Target, a HutD family protein from Micrococcaceae (possibly a single domain): MPKPSGFKVVHPARLSRMRWANGGGATREIGIGFRDAPHTAGYAWRLSLAELTRAADFSLLPGIDRIFTLASPGPLTLSINGVQRTLELGQAVEFTGEAKVQVALLTAGPQLGLNLMTHRSISAGAVLTARRNGRLQLDPRAGVVAATVLAGRATLTGDRRLTDLATLILGSEVEELHAEDCLLAVTTIHSD

Starting antibody Fv: VH: QVQLVQSGAEVKKPGASVKLSCKASGFNVKFSTISWVRQAPGQGLEWMGEIKIKDLKTNYAQKFQGRVTITADTSTSTAYMELSSLRSEDTAVYYCARARRIAPLSGNVLKILVILSWGQGTLVTVSS VL: DIQMTQSPSSLSASVGDKVTITCHASQGISEALAWYQQKPGKAPKPLIYAASQLQSGVPSRFSGGGSGADYTLTISSLQPEDFATYYCQQGYSRPYTFGQGTKVEIK

The site lay mostly on the target's strands, around Gln91 to Glu94 and Ser123 to Arg132, and took in Asp65, Ala142 and the loop residues Arg120 and Asp192. Binder residues are marked VH or VL, and unmarked residues are the target's. Numbering is sequential along each chain. All structures and binding outcomes here were computed, and none was measured.

Step 1 combined VH p.Phe27Trp + VL p.Glu31Thr. In CDR-H1, VH Phe27 had grazed Glu94 and Thr96, while VL Glu31 in CDR-L1 had no lasting contact. Predicted binding was essentially unchanged, and the starting design remained the running best. Neither new side chain engaged the target, suggesting that both positions were peripheral.

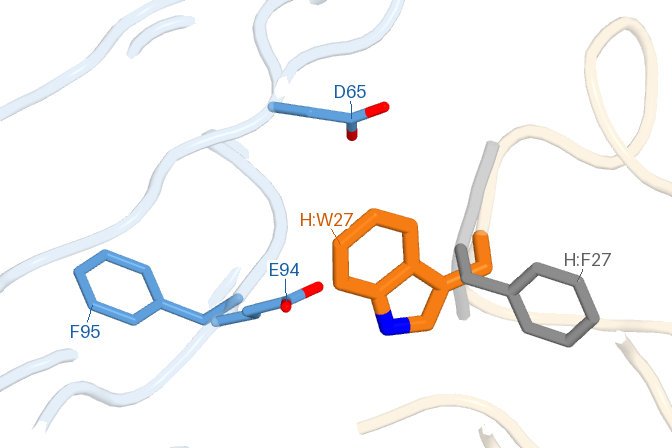
VH p.Phe27Trp near Asp65, Glu94 and Phe95, with the old side chain gray, the new one orange and target residues blue. These views use one predicted model apiece and draw its polar contacts as dashes; the description keeps to bonds found in a majority of the models.

Step 2 was VH p.Phe31Ile, in CDR-H1, where the ring had rested against Ile122 to Ala124 and His190 to Asp192. It scored far below the running best. The variant could not be placed reliably on the target. A short, branched side chain probably could not span both stretches as the flat ring had.

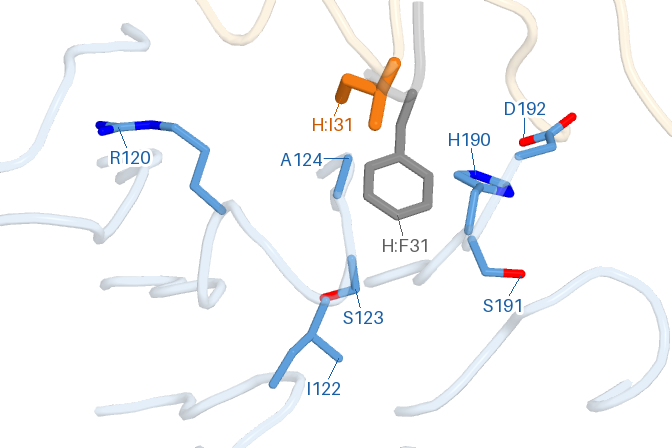
VH p.Phe31Ile with Ile122 to Ala124 and His190 to Asp192.

Step 3, VH p.Gly26Arg + p.Phe27Gly, replaced neighbors that had only brushed Thr96 and, for VH Phe27, Glu94. The pair scored about level with the running best and was not kept. Neither new residue held a contact. Since VH 27 tolerated both tryptophan and glycine, its side chain probably contributed little.

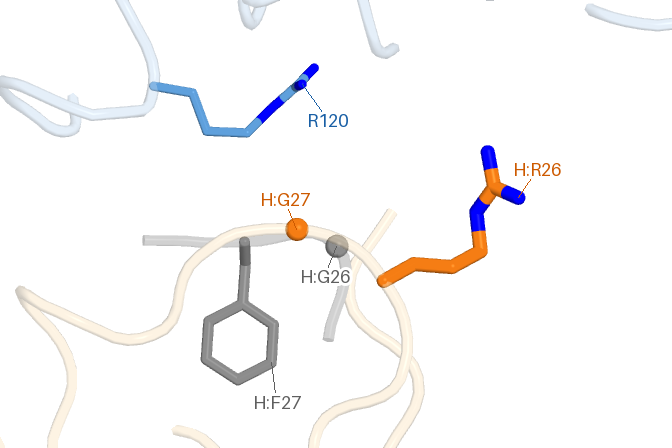
VH p.Gly26Arg + p.Phe27Gly with Arg120, the old binder overlaid on the new pose.

Step 4 paired VH p.Lys54His + VL p.Leu54Tyr. The CDR-H2 lysine had formed a salt bridge with Asp192, and the CDR-L2 leucine had lightly touched Gln91. Predicted binding was greatly reduced. VH His54 still lay against Asp192 but without the salt bridge, and VL Tyr54 met Arg85 and Gln91. Histidine is mostly uncharged, which may explain the loss, though the tyrosine could also have been responsible.

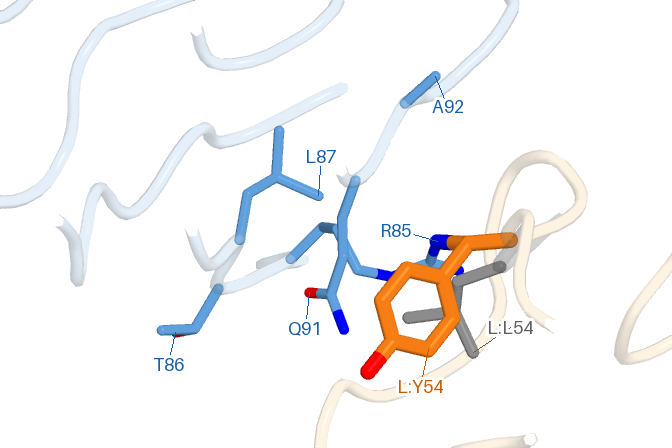
VL p.Leu54Tyr with Arg85, Gln91 and Ala92, the old binder overlaid on the new pose.

In step 5, VL p.Glu31Arg + p.Leu54Thr changed a glutamate with no steady partner and the leucine beside Gln91. The pair was predicted to weaken binding sharply, and no reliable pose emerged. The sparse original contacts did not explain this. Both variants altering VL Leu54 fell far, so it may have supported its loop, but neither isolated it.

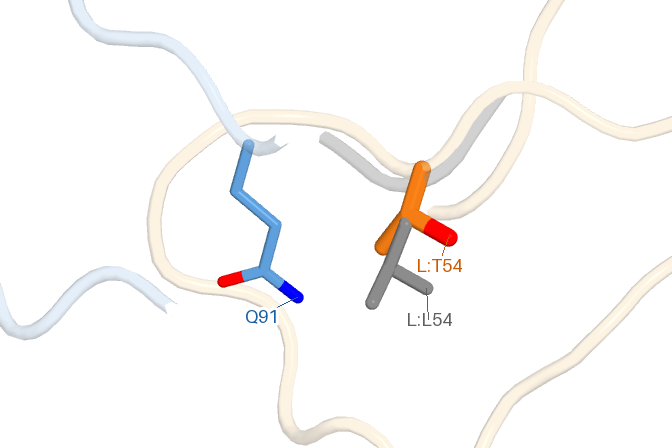
VL p.Leu54Thr with Gln91, the variant overlaid on the earlier design's pose.

Step 6 was VH p.Asn28Glu + VL p.Tyr49Leu. The CDR-H1 asparagine had hydrogen-bonded to Asp65 and the backbone of Arg120 and Ser123, and the framework tyrosine had leaned on Leu128. This design scored above the running best and replaced it. VH Glu28 lay along Arg120, while VL Leu49 made no steady contact. Elsewhere, VH Leu110 reached Ala142 and VL Gln53 bonded to the Val127 backbone. Neighboring loops may have settled better, but neither edit could be credited alone.

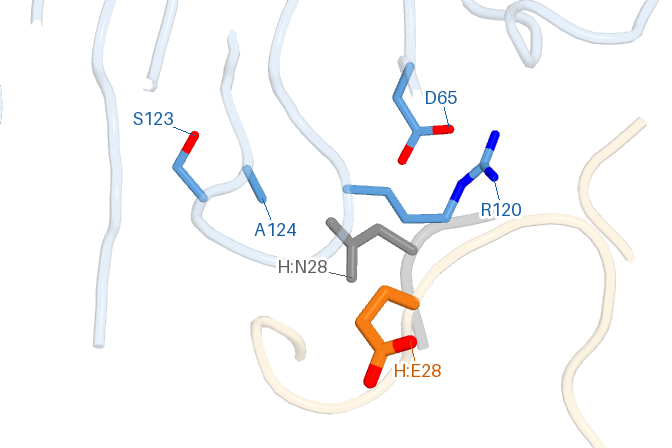
VH p.Asn28Glu with Asp65, Arg120, Ser123 and Ala124.

Step 7 made VH p.Gly107Ser + p.Leu110Met in CDR-H3. The glycine had been clear of the target, and the leucine had sat against Asp139 and Ala142. Predicted binding was reduced. VH Ser107 only skimmed Gln137, and VH Met110 lost the leucine's contacts. Either that lost packing or the loss of glycine's backbone freedom could have been the cause.

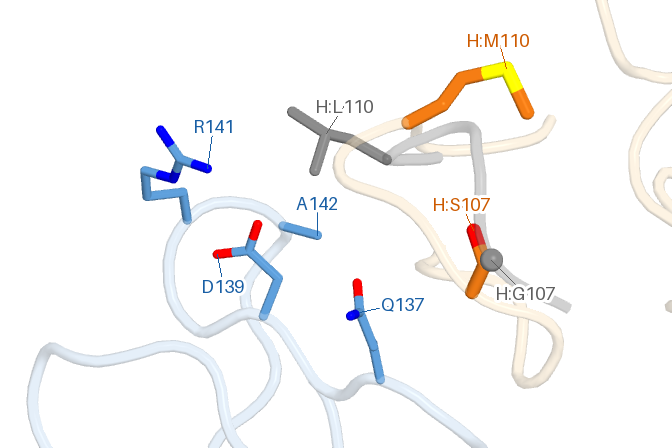
VH p.Gly107Ser + p.Leu110Met with Gln137, Asp139, Arg141 and Ala142.

Step 8, VL p.Ser56Phe, removed a CDR-L2 hydroxyl from a position that had hydrogen-bonded to Arg85 and the Ala92 backbone. The variant scored below the running best. The ring found Ile67, Ala92, Glu94 and Val127, but the hydrogen bonds vanished, as did VH contacts with Arg120, Ala142 and Ser191. Its bulk probably shifted the whole Fv.

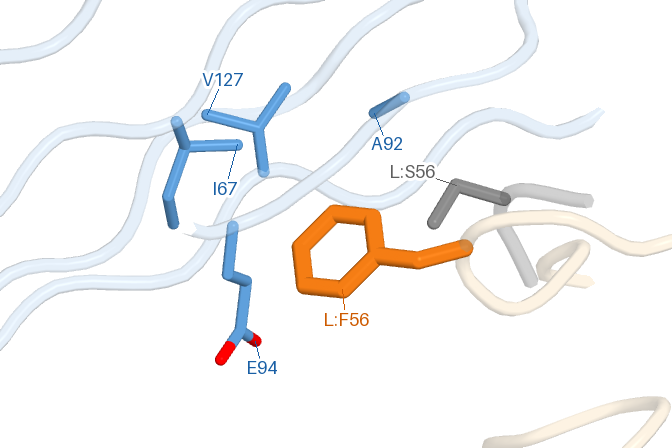
VL p.Ser56Phe with Ile67, Ala92, Glu94 and Val127, the old binder overlaid on the new pose.

Step 9 combined VH p.Glu28Asn + p.Leu105Ile. The glutamate had rested on Arg120, and the CDR-H3 leucine on Ala130, Arg132 and Val186. The edits were predicted to strengthen binding, and the design became the running best. VH Asn28 recovered its original hydrogen bonds, and VH Ile105 added Leu128 to the leucine's contacts. Restored polar pairing, a closer fit on this largely nonpolar patch, or both may have helped.

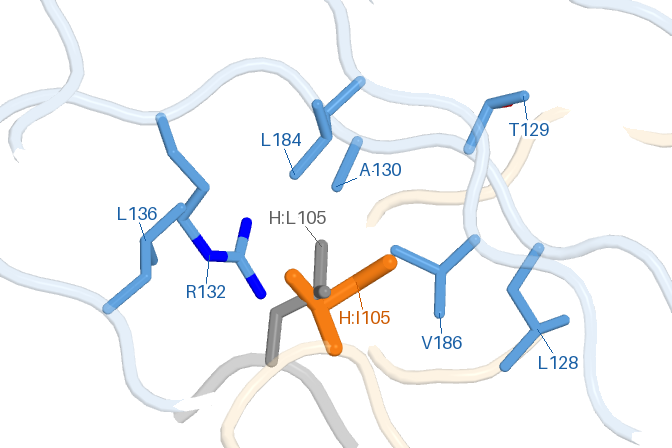
VH p.Leu105Ile with Leu128, Ala130, Arg132 and Val186.

Step 10, VH p.Phe31Leu, returned to the ring spanning Ile122 to Ala124 and His190 to Asp192. Predicted binding dropped steeply. Leucine reached only Ser123 and Ala124, while VH Lys30 lost its bond to Ser121 and VH Lys54 its packing on Asp192. Together with the isoleucine result, this suggested that the position needed the ring's breadth as well as its hydrophobicity.

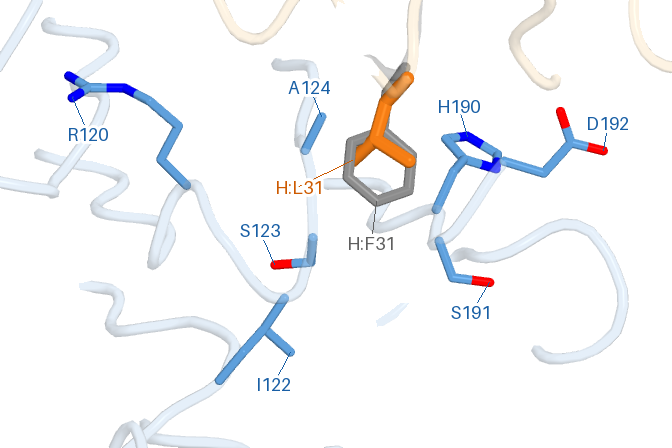
VH p.Phe31Leu with Ile122 to Ala124 and His190 to Asp192.

Step 11 was VH p.Ala103Asn, at a CDR-H3 residue nestled against Ala142. It was predicted to weaken binding. The asparagine still touched Ala142, and VH Val109 gained Asp139, so lost contacts were not the explanation. A polar amide may have been poorly suited to facing a methyl group.

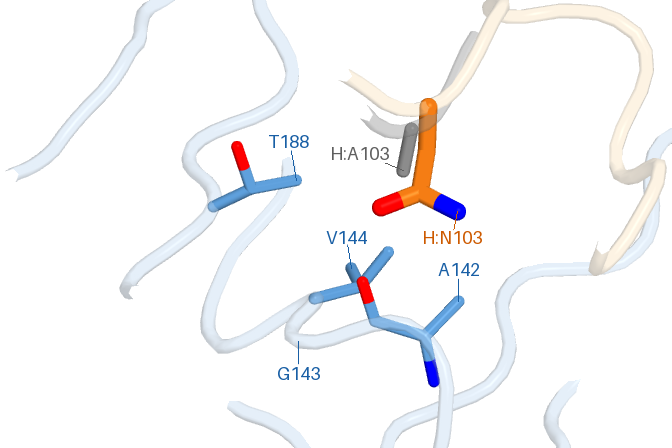
VH p.Ala103Asn with Ala142, Gly143, Val144 and Thr188.

In step 12, VH p.Asn28Met replaced the amide bonded to Asp65, Arg120 and Ser123. The design scored below the running best. Methionine found no stable partner, and VH Ile105 slipped off Arg132. This polar spot seemed to suit a polar side chain, since methionine could not replace the hydrogen bonds.

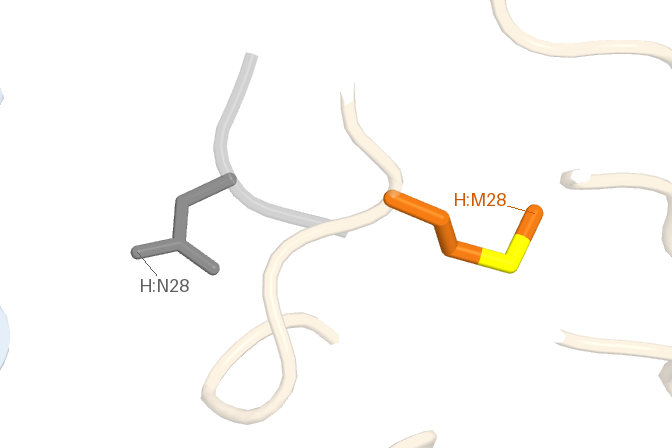
VH p.Asn28Met, the old binder overlaid on the new pose, with no target residue near enough to draw.

Step 13 paired VH p.Gly26Ser + VL p.Gln55Thr, whose original residues had grazed Thr96 and Gln91 respectively. Predicted binding was reduced. Neither replacement held a contact. VH Arg100 gained a salt bridge to Glu94, but VH Asn28 lost Ser123 and VH Lys54 its packing on Asp192. The effect may have been indirect and could not be assigned to either edit.

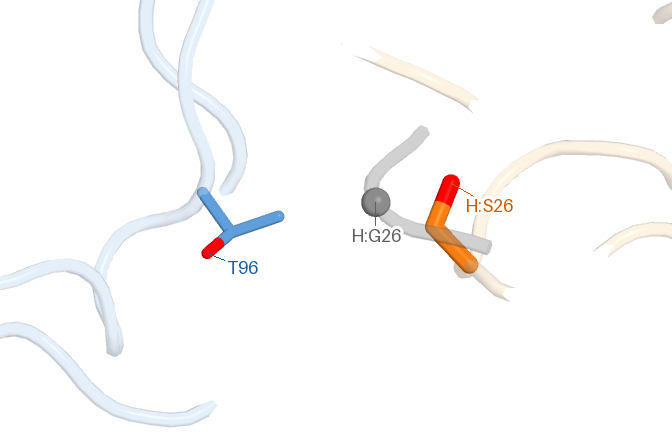
VH p.Gly26Ser with Thr96.

Step 14, VL p.Gln53Asn, shortened a CDR-L2 side chain that had lain against Leu128. Predicted binding was improved, giving a new running best. The asparagine kept Leu128 and hydrogen-bonded to both the backbone and side chain of Thr129. The shorter reach probably placed its amide at a better distance from the strand.

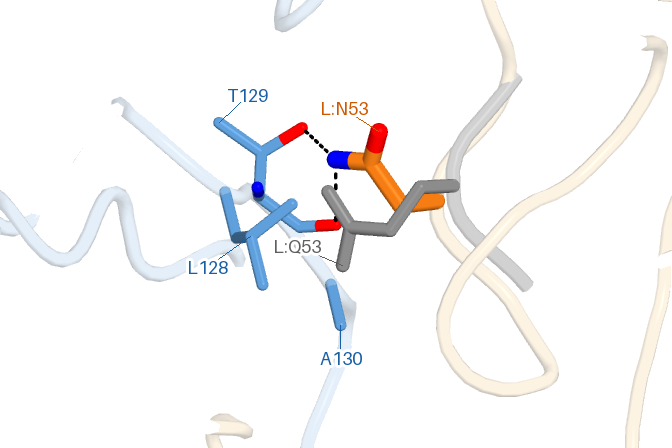
VL p.Gln53Asn with Leu128, Thr129 and Ala130.

Step 15 was VH p.Gly26Leu + p.Leu116Lys. The glycine had skimmed Thr96, and the CDR-H3 leucine had no steady contact. Predicted binding stayed about the same, and the edits were not kept. VH Leu26 still only grazed Thr96. VH Lys116 formed a salt bridge with Glu94, perhaps offset by VH Asn28 losing Asp65 and VH Ile105 losing Arg132.

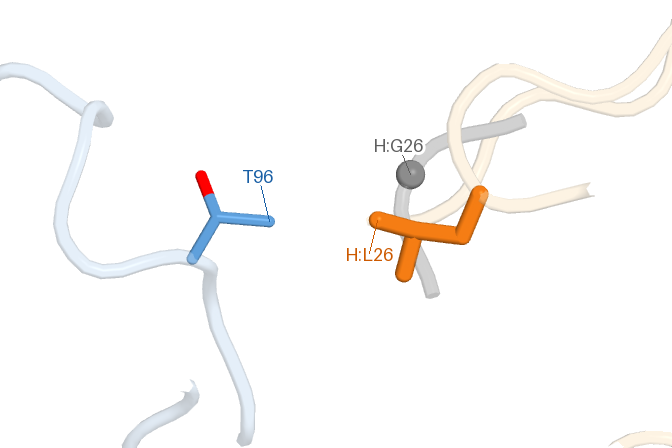
VH p.Gly26Leu with Thr96.

The best design came from step 14 and carried VH p.Leu105Ile + VL p.Tyr49Leu + VL p.Gln53Asn. It scored far above the start, with a confidently predicted interface.

Final sequence: VH: QVQLVQSGAEVKKPGASVKLSCKASGFNVKFSTISWVRQAPGQGLEWMGEIKIKDLKTNYAQKFQGRVTITADTSTSTAYMELSSLRSEDTAVYYCARARRIAPISGNVLKILVILSWGQGTLVTVSS VL: DIQMTQSPSSLSASVGDKVTITCHASQGISEALAWYQQKPGKAPKPLILAASNLQSGVPSRFSGGGSGADYTLTISSLQPEDFATYYCQQGYSRPYTFGQGTKVEIK

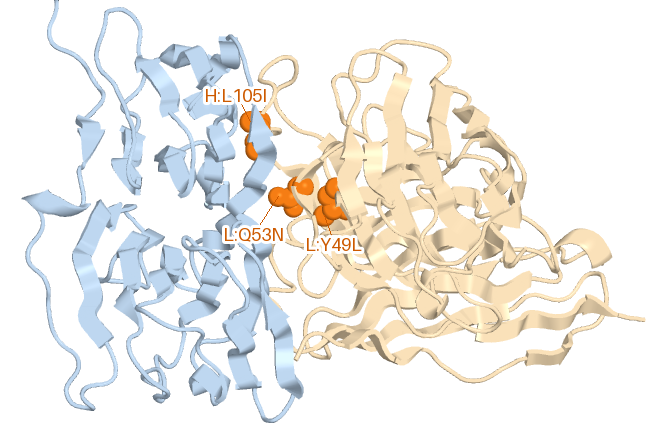
The final complex, with the target pale blue, the binder pale orange and side chains differing from the start as orange spheres.

For this target, the predictions favored an aromatic ring at VH 31, bridging Ile122 to Ala124 and Ser191 to Asp192. Around it they favored a hydrogen-bonding amide at VH 28 and retained lysines at VH 30 and 54 facing Asp192. In CDR-H3, VH Arg98 paired with Glu94, and nonpolar residues carried the packing: VH Ile102 and Ile105 around Leu128, and VH Ala103 and Leu110 against Ala142. CDR-L2 did best with short polar side chains, VL Asn53 for Thr129 and VL Ser56 for the Ala92 backbone.

The predictions disfavored isoleucine or leucine at VH 31, methionine at VH 28, asparagine at VH 103 and a bulky ring at VL 56. They also gave reason for caution in replacing VH Lys54, VH Leu110 or VL Leu54, although these were changed only in pairs.